# Mutating a nanobody against the protease Prp

The target was the ribosomal processing cysteine protease Prp from Bacillota.

Target sequence: MTTIIIRKDHEGIYRGFYCMGHAGYAKKRLFGTEPDILCAAISVLVQSTIGSLSQLAGEELKLTQNEETGFIKCDFQDVLQDKSVFLMDSMVFSLQNLSRQYGEQYLQVKIEEV

Starting nanobody, numbered sequentially along the chain: QVQLQESGGGLVQPGGSLRLSCAASGFTFEFRGMSWVRQAPGEGREWVSSITGRDSTTYYADSVKGRFTIARDNVKNTLYLLMDSLKSDDTAVYYCAKIGIWLDDGPQYSYWGQGTQVTVSS

Every structure and binding outcome below was computed rather than measured.

## Step 1: Phe31Ala

Introducing Phe31Ala into the binder raised its predicted affinity for the target. Phe31, in the binding loop CDR1, had rested against the target's Asp78, whereas alanine only grazed Asp78 and Glu60. An aromatic ring is generally a poor neighbor for a carboxylate, so removing it may have relieved an awkward contact. This variant became the running best.

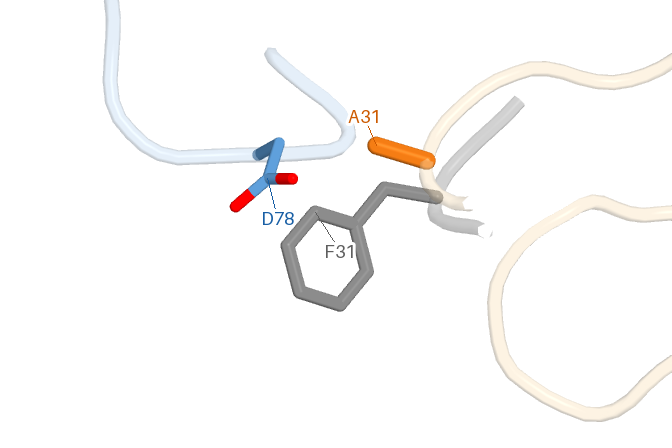
Phe31Ala beside the target's Asp78, with the old side chain in gray, the new one in orange and the target residue in blue. Each close-up shows one of several predicted models, with close polar atoms joined by dashes; the description keeps to bonds found in a majority of the models.

## Step 2: Gly33Lys and Ile101Tyr

The variant with Gly33Lys and Ile101Tyr lost much of its predicted affinity. In the running best, the backbone of Gly33 in CDR1 hydrogen-bonded to the target's Glu60, while Ile101 in CDR3 lay against the target's Ser54, Leu61 and Leu63. The variant could not be placed reliably and was dropped. Both replacements added bulk, so either might have crowded the interface.

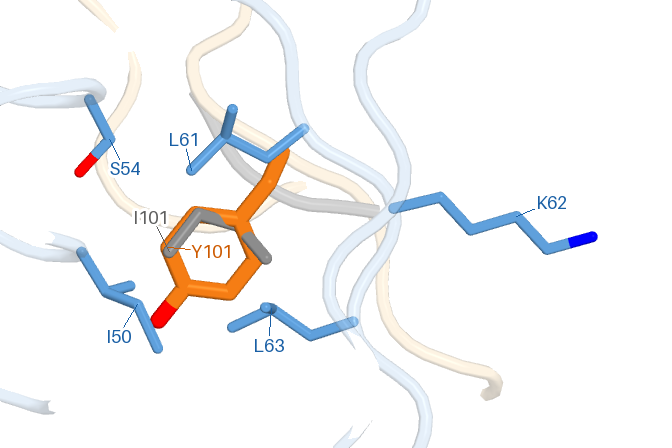
Ile101Tyr among target residues Ile50, Ser54, Leu61, Lys62 and Leu63.

## Step 3: Gly33Tyr, Ile101Leu and Asp104Ser

After Gly33Tyr, Ile101Leu and Asp104Ser, the modelled affinity was far lower, and the running best stood. No dependable binding geometry emerged. Leucine preserved the hydrophobic character of position 101, and Asp104 in CDR3 had only brushed the target's Leu63 and Thr64. A large ring replacing Gly33 was therefore a plausible cause, although it was not tested alone.

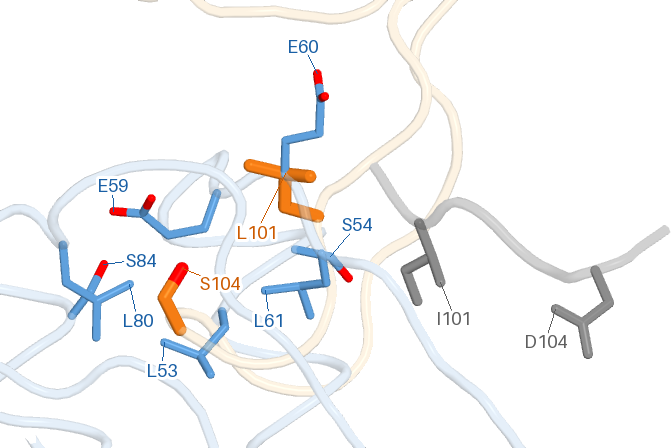
Ile101Leu and Asp104Ser overlaid on the earlier pose, with target residues including Ser54, Glu60 and Leu61.

## Step 4: Lys98His, Ile101Thr and Trp102Gln

The computed effect of Lys98His, Ile101Thr and Trp102Gln on binding was strongly detrimental, and none was kept. All three lay in CDR3. Lys98 had hydrogen-bonded to the backbone of the target's Gly58, and Ile101 had supplied nonpolar packing. Trp102 had hydrogen-bonded to the target's Glu60, leaned on Glu60 and Lys62, and paired its backbone with Leu61 and Leu63 in a target strand. The variant's position was uncertain, perhaps because smaller, polar side chains could not replace that packing.

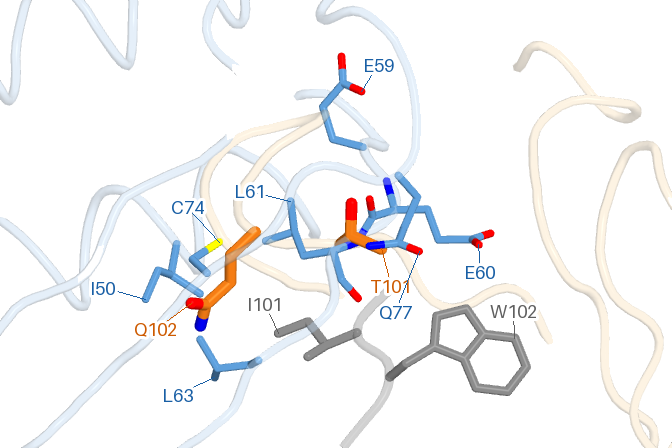
Trp102Gln and Ile101Thr overlaid on the earlier pose, with target residues including Glu60, Leu61 and Leu63.

## Step 5: Gly100Asn and Tyr109Arg

Introducing Gly100Asn and Tyr109Arg sharply lowered the expected affinity, leaving the running best unchanged. Within CDR3, Gly100 had shared a backbone hydrogen bond with the target's Leu61, and Tyr109 had just reached the target's Gln55. Without a trustworthy model of the new complex, the contacts did not reveal which mutation mattered.

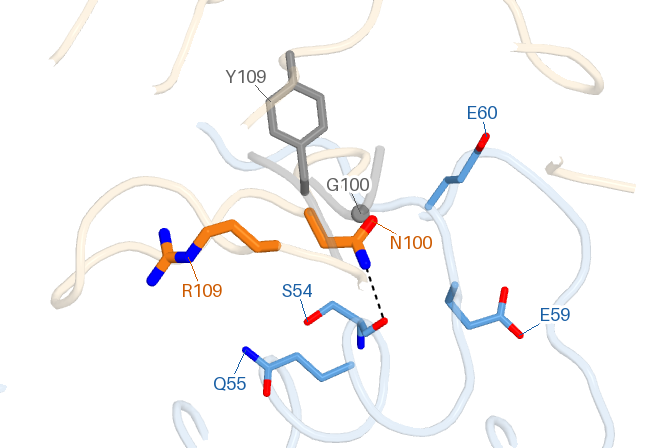
Gly100Asn and Tyr109Arg with the target's Ser54, Gln55, Glu59 and Glu60.

## Step 6: Trp102Met

The Trp102Met variant lost predicted affinity and was set aside. Methionine retained the backbone hydrogen bonds to the target's Leu61 and Leu63 and still lay against Lys62, but both the hydrogen bond and the packing with Glu60 disappeared. New packing between the binder's Lys98 and the target's Gly58 did not compensate. The tryptophan's indole, a broad ring with a hydrogen-bond donor, apparently offered something that a flexible, nonpolar chain could not.

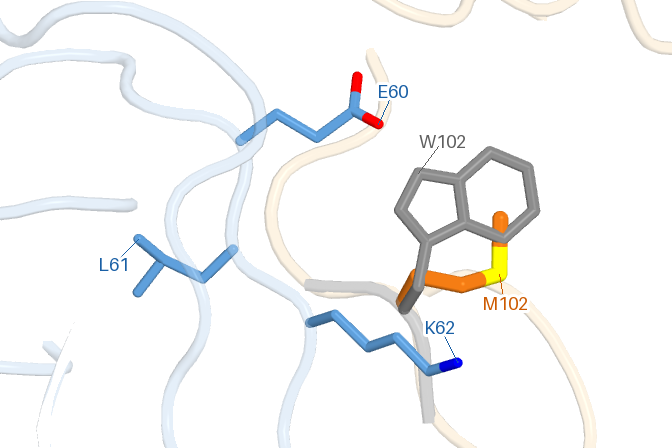
Trp102Met beside the target's Glu60, Leu61 and Lys62.

## Step 7: Ile99Tyr

After Ile99Tyr, the computed affinity was much lower, so isoleucine stayed. Ile99 in CDR3 had made only glancing contact with the target's Glu60, yet the variant had no convincing bound arrangement. So light a contact did not explain the loss. Isoleucine may instead have supported the shape of the loop.

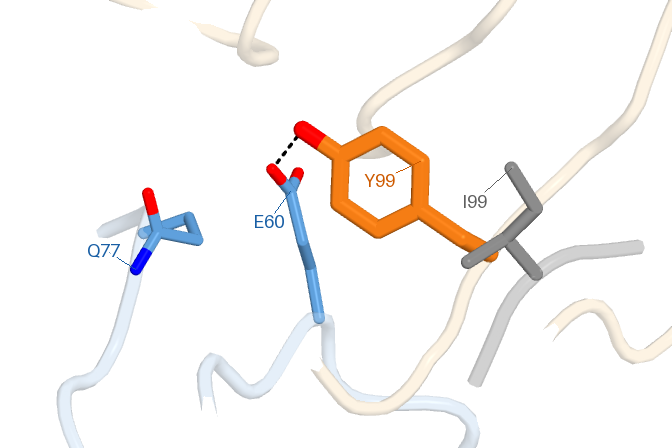
Ile99Tyr with the target's Glu60 and Gln77.

## Step 8: Ala31Lys and Leu103Trp

The predicted effect of Ala31Lys and Leu103Trp on binding was severely detrimental, and the pair was discarded. Ala31 had sat at the fringe of the interface, while Leu103 in CDR3 had nestled against the target's Leu63. The new contacts could not be established. Tryptophan may have been too bulky for this leucine-to-leucine fit, though a role for the lysine could not be excluded.

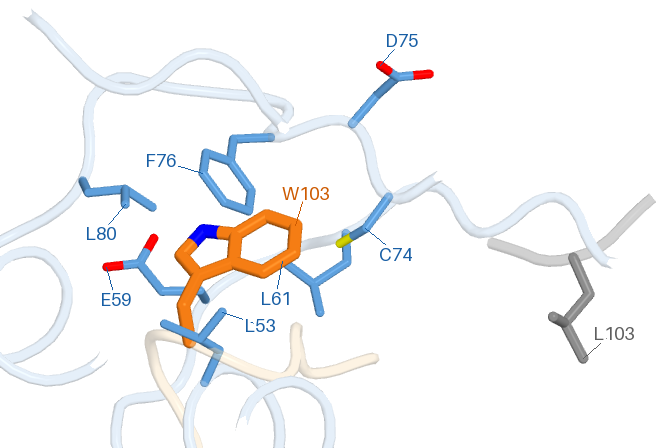
Leu103Trp overlaid on the earlier pose, with target residues including Leu53, Leu61 and Phe76.

## Step 9: Arg32Lys and Gly100Gln

Introducing Arg32Lys and Gly100Gln raised the modelled affinity, and both joined Ala31 in the running best. Arg32 in CDR1 had formed a salt bridge with the target's Glu59 and a hydrogen bond to the backbone of Gly58. Lysine only skimmed Gly58 and Glu60.

Gln100 kept the backbone pairing with the target's Leu61, added hydrogen bonds to the backbones of Ser54, Gly58 and Glu59, and pressed against Ser54 and Gly58. An amide on a flexible arm generally suits exposed backbone where a helix gives way to a loop. Elsewhere, the binder's Trp102 gained packing with the target's Gln77, while Lys98 lost its bond to target Gly58 and Ile101 its packing with target Leu61. Because the mutations arrived together, neither could be credited alone.

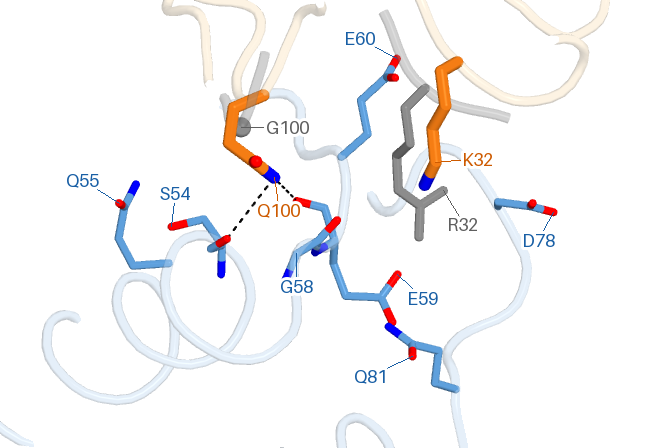
Gly100Gln and Arg32Lys with target residues including Ser54, Gly58, Glu59 and Glu60.

## Step 10: Gln100His and Asp104Thr

The variant with Gln100His and Asp104Thr lost a great deal of predicted affinity and was not retained. Gln100 had bonded to the target's backbone, whereas Asp104 had only brushed the target's Leu63, Thr64 and Gln65. Histidine's rigid ring may have fitted poorly where glutamine lay, but the complex was too uncertain to confirm this, and the threonine could have contributed.

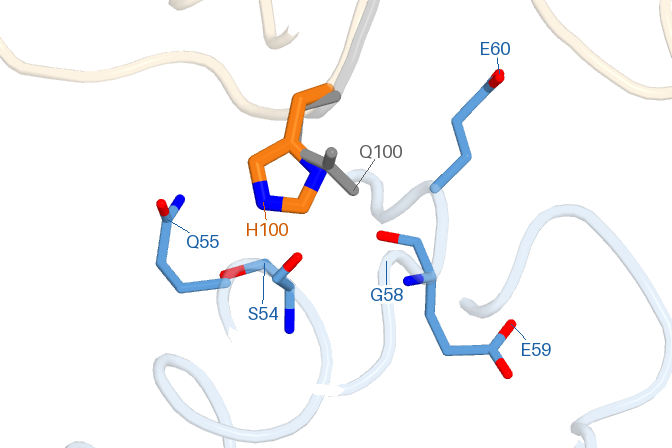
Gln100His overlaid on the earlier pose, with target residues including Ser54, Gly58 and Glu59.

## Step 11: Ile99Asn, Ile101Thr and Asp104Ile

After Ile99Asn, Ile101Thr and Asp104Ile, the expected affinity was far lower, and the running best held. Of the three original residues, only Ile101 had been firmly in contact, against the target's Ser54 and Leu63. No reliable complex was obtained. Making both isoleucines polar might have weakened packing and loop support, but their effects could not be separated from that at position 104.

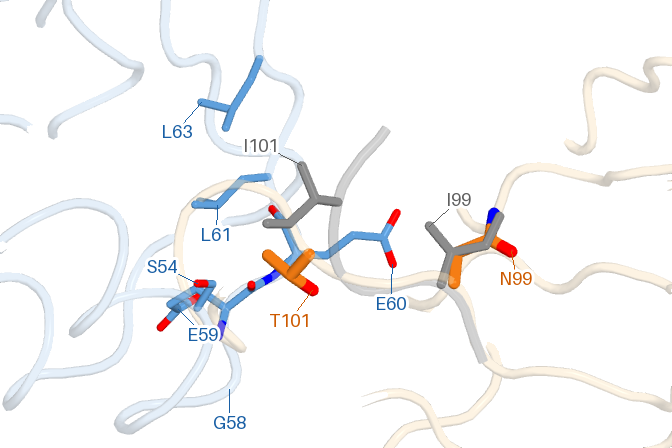
Ile101Thr and Ile99Asn overlaid on the earlier pose, with target residues including Ser54, Glu60 and Leu63.

## Step 12: Ile99Arg

The modelled effect of Ile99Arg on binding was strongly detrimental, and the mutation was dropped. Ile99 lay just within reach of the target's Glu60, but offering that carboxylate a positive partner produced no credible complex. Together with the tyrosine result, this suggested that the position needed a compact hydrophobic side chain for structural reasons.

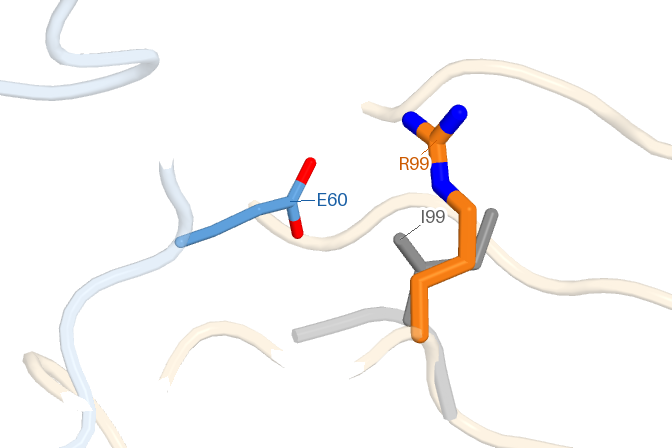
Ile99Arg overlaid on the earlier pose, beside the target's Glu60.

## Step 13: Gln100Ala

Introducing Gln100Ala kept the predicted affinity about the same, and the running best retained glutamine. Alanine preserved only the backbone bond to the target's Leu61. However, the binder's Lys98 regained its bond to target Gly58 and Ile101 its packing with target Leu61, while Trp102 lost its packing with target Gln77.

Glutamine's extra hydrogen bonds thus seemed to bring little net benefit, perhaps because they displaced other contacts. The gain in step 9 might have come from Lys32 or from replacing a flexible glycine.

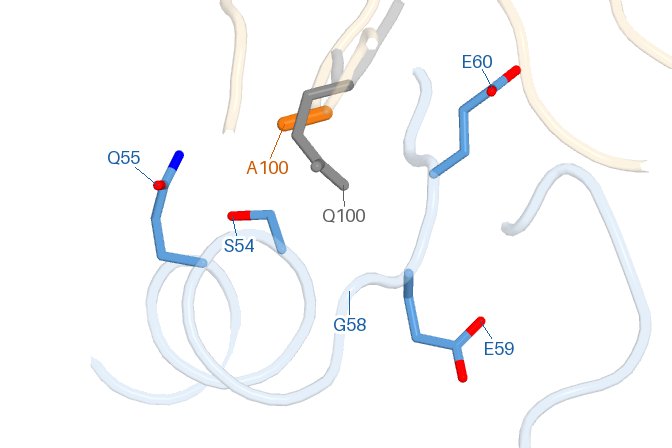
Gln100Ala with the target's Ser54, Gln55, Gly58, Glu59 and Glu60.

## Step 14: Arg54His and Trp102Val

The variant with Arg54His and Trp102Val lost much of its computed affinity and went no further. In the running best, Arg54 in CDR2 formed a salt bridge with the target's Asp78, and Trp102 covered the target's Glu60, Lys62 and Gln77. Histidine is shorter than arginine and mostly neutral, and valine is far smaller than tryptophan. Either could explain why the variant found no well-defined position.

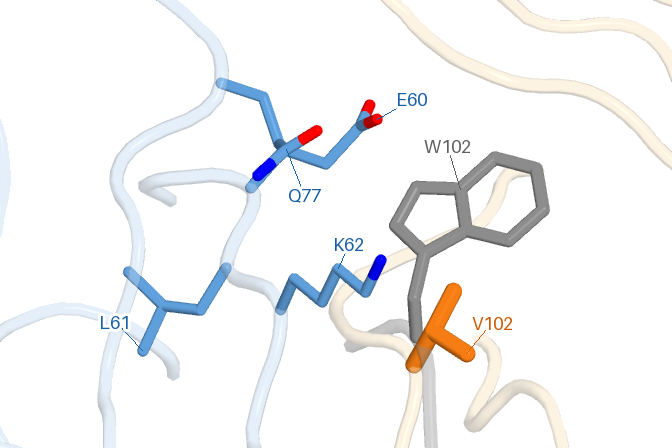
Trp102Val overlaid on the earlier pose, with the target's Glu60, Leu61, Lys62 and Gln77.

## Step 15: Arg54Tyr

After Arg54Tyr, the predicted affinity was much lower, so arginine remained. Tyrosine could not supply the charge for a salt bridge with the target's Asp78, and the variant's placement was unreliable. As a single mutation, it showed that position 54 mattered in itself, probably through that charge pairing.

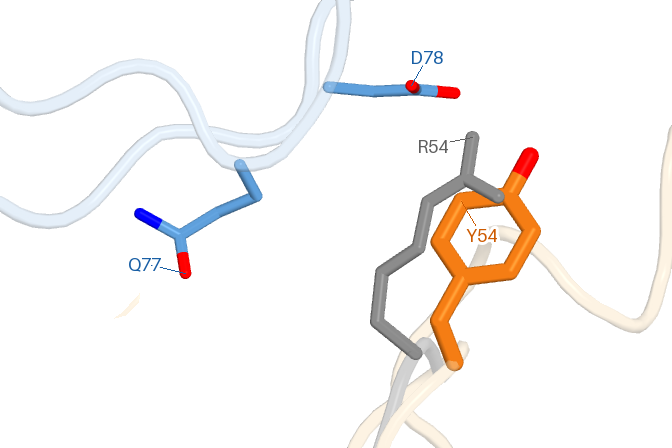
Arg54Tyr overlaid on the earlier pose, beside the target's Gln77 and Asp78.

## Step 16: Gly33Arg, Gln100Trp and Trp102Met

The expected effect of Gly33Arg, Gln100Trp and Trp102Met on binding was severely detrimental, and none was carried forward. All three original residues had hydrogen-bonded to the target at Glu60 or Leu61, and the variant yielded no dependable contacts to compare. Trp102Met alone had caused a milder loss in an earlier running best, so bulk at position 33 or 100 probably added to the damage.

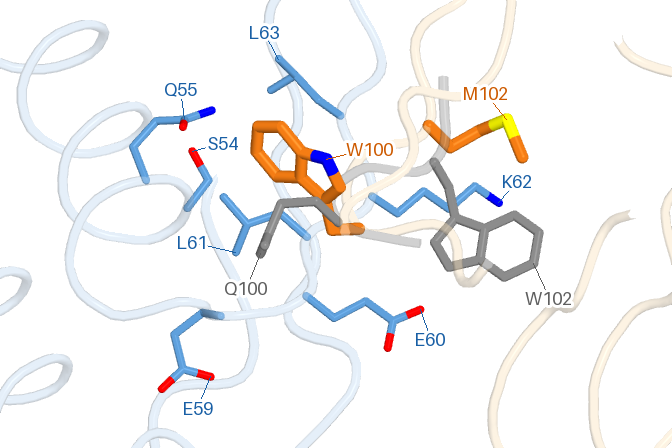
Gln100Trp and Trp102Met with target residues including Ser54, Glu60, Leu61 and Lys62.

## Step 17: Trp102Asp

Introducing Trp102Asp greatly lowered the computed affinity, and tryptophan was kept. The mutation removed the ring that had lain across the target's Glu60, Lys62 and Gln77, and no clear binding mode remained. Besides losing that packing, aspartate may have been repelled by Glu60.

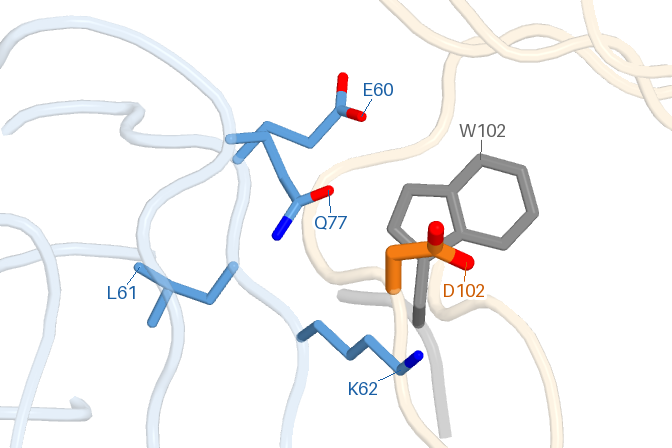
Trp102Asp overlaid on the earlier pose, with the target's Glu60, Leu61, Lys62 and Gln77.

## Step 18: Trp102Ile

The Trp102Ile variant lost predicted affinity by a wide margin, leaving the running best in place. It could not be positioned with any certainty, so hydrophobicity alone appeared insufficient. Isoleucine lacked tryptophan's donor for the target's Glu60, and its short, branched shape may have denied it the reach toward Lys62 that methionine had retained.

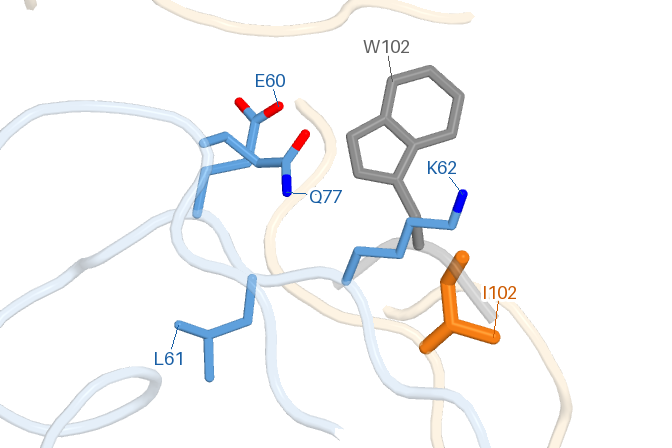
Trp102Ile overlaid on the earlier pose, with the target's Glu60, Leu61, Lys62 and Gln77.

## Step 19: Thr28Pro, Ala31Arg and Asp104Glu

After Thr28Pro, Ala31Arg and Asp104Glu, the modelled affinity was higher, and this variant became the running best. Position 28 in CDR1 made no lasting target contact before or after. Arg31, like alanine, only grazed the target's Glu60 and Asp78. Glu104 brushed the target's Leu63 and Thr64, but no longer Gln65.

These contacts did not explain the gain. Proline might have stiffened CDR1, or arginine might have complemented the acidic surface nearby, but no variant isolated either effect.

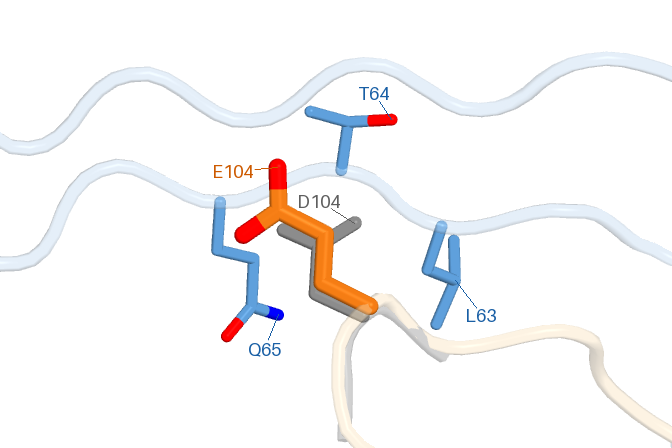
Asp104Glu beside the target's Leu63, Thr64 and Gln65.

## The overall best design

The design from step 19 was the overall best, with a confidently modelled interface and far better predicted binding than the start. It carried Thr28Pro, Phe31Arg (by way of alanine), Arg32Lys, Gly100Gln and Asp104Glu.

Final sequence: QVQLQESGGGLVQPGGSLRLSCAASGFPFERKGMSWVRQAPGEGREWVSSITGRDSTTYYADSVKGRFTIARDNVKNTLYLLMDSLKSDDTAVYYCAKIQIWLEDGPQYSYWGQGTQVTVSS

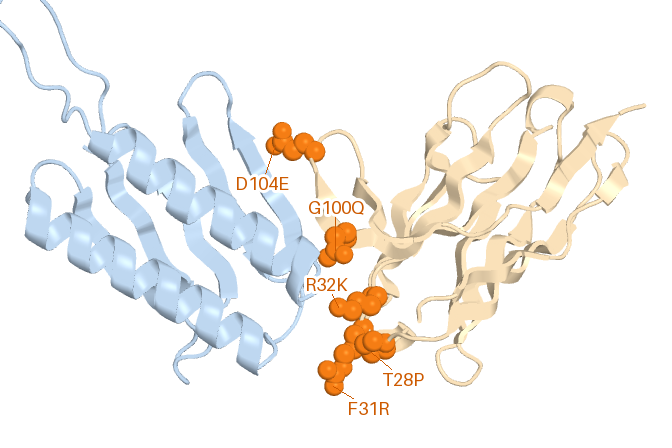
The whole final complex, with the target in pale blue, the binder in pale orange and side chains that differ from the start as orange spheres.

## What this target wants from a binder

The predictions favored a CDR3 whose backbone, at positions 100 and 102, paired with the target strand containing Leu61 and Leu63. Trp102 was central, combining broad packing with a hydrogen bond to the target's Glu60, and no replacement tried matched it. The aliphatic Ile101 and Leu103 flanked it against the target's Leu63, although they were only ever mutated alongside other residues. Position 100 accepted glutamine or alanine about equally, and position 99 favored isoleucine despite its slight contact.

Outside CDR3, the predictions favored Arg54 opposite the target's Asp78, and Gly33 with its backbone close to the target's Glu60. The binder's peripheral positions 28, 31, 32 and 104 left room for change, with alanine preferred to phenylalanine at 31.

The clearest things to avoid were replacing Trp102, exchanging Arg54 for an uncharged ring, and putting tyrosine or arginine at 99. Less certainly, since the evidence came from combined mutations, the predictions also disfavored large side chains at 33 or 103, asparagine or rings at 100, and threonine or tyrosine at 101.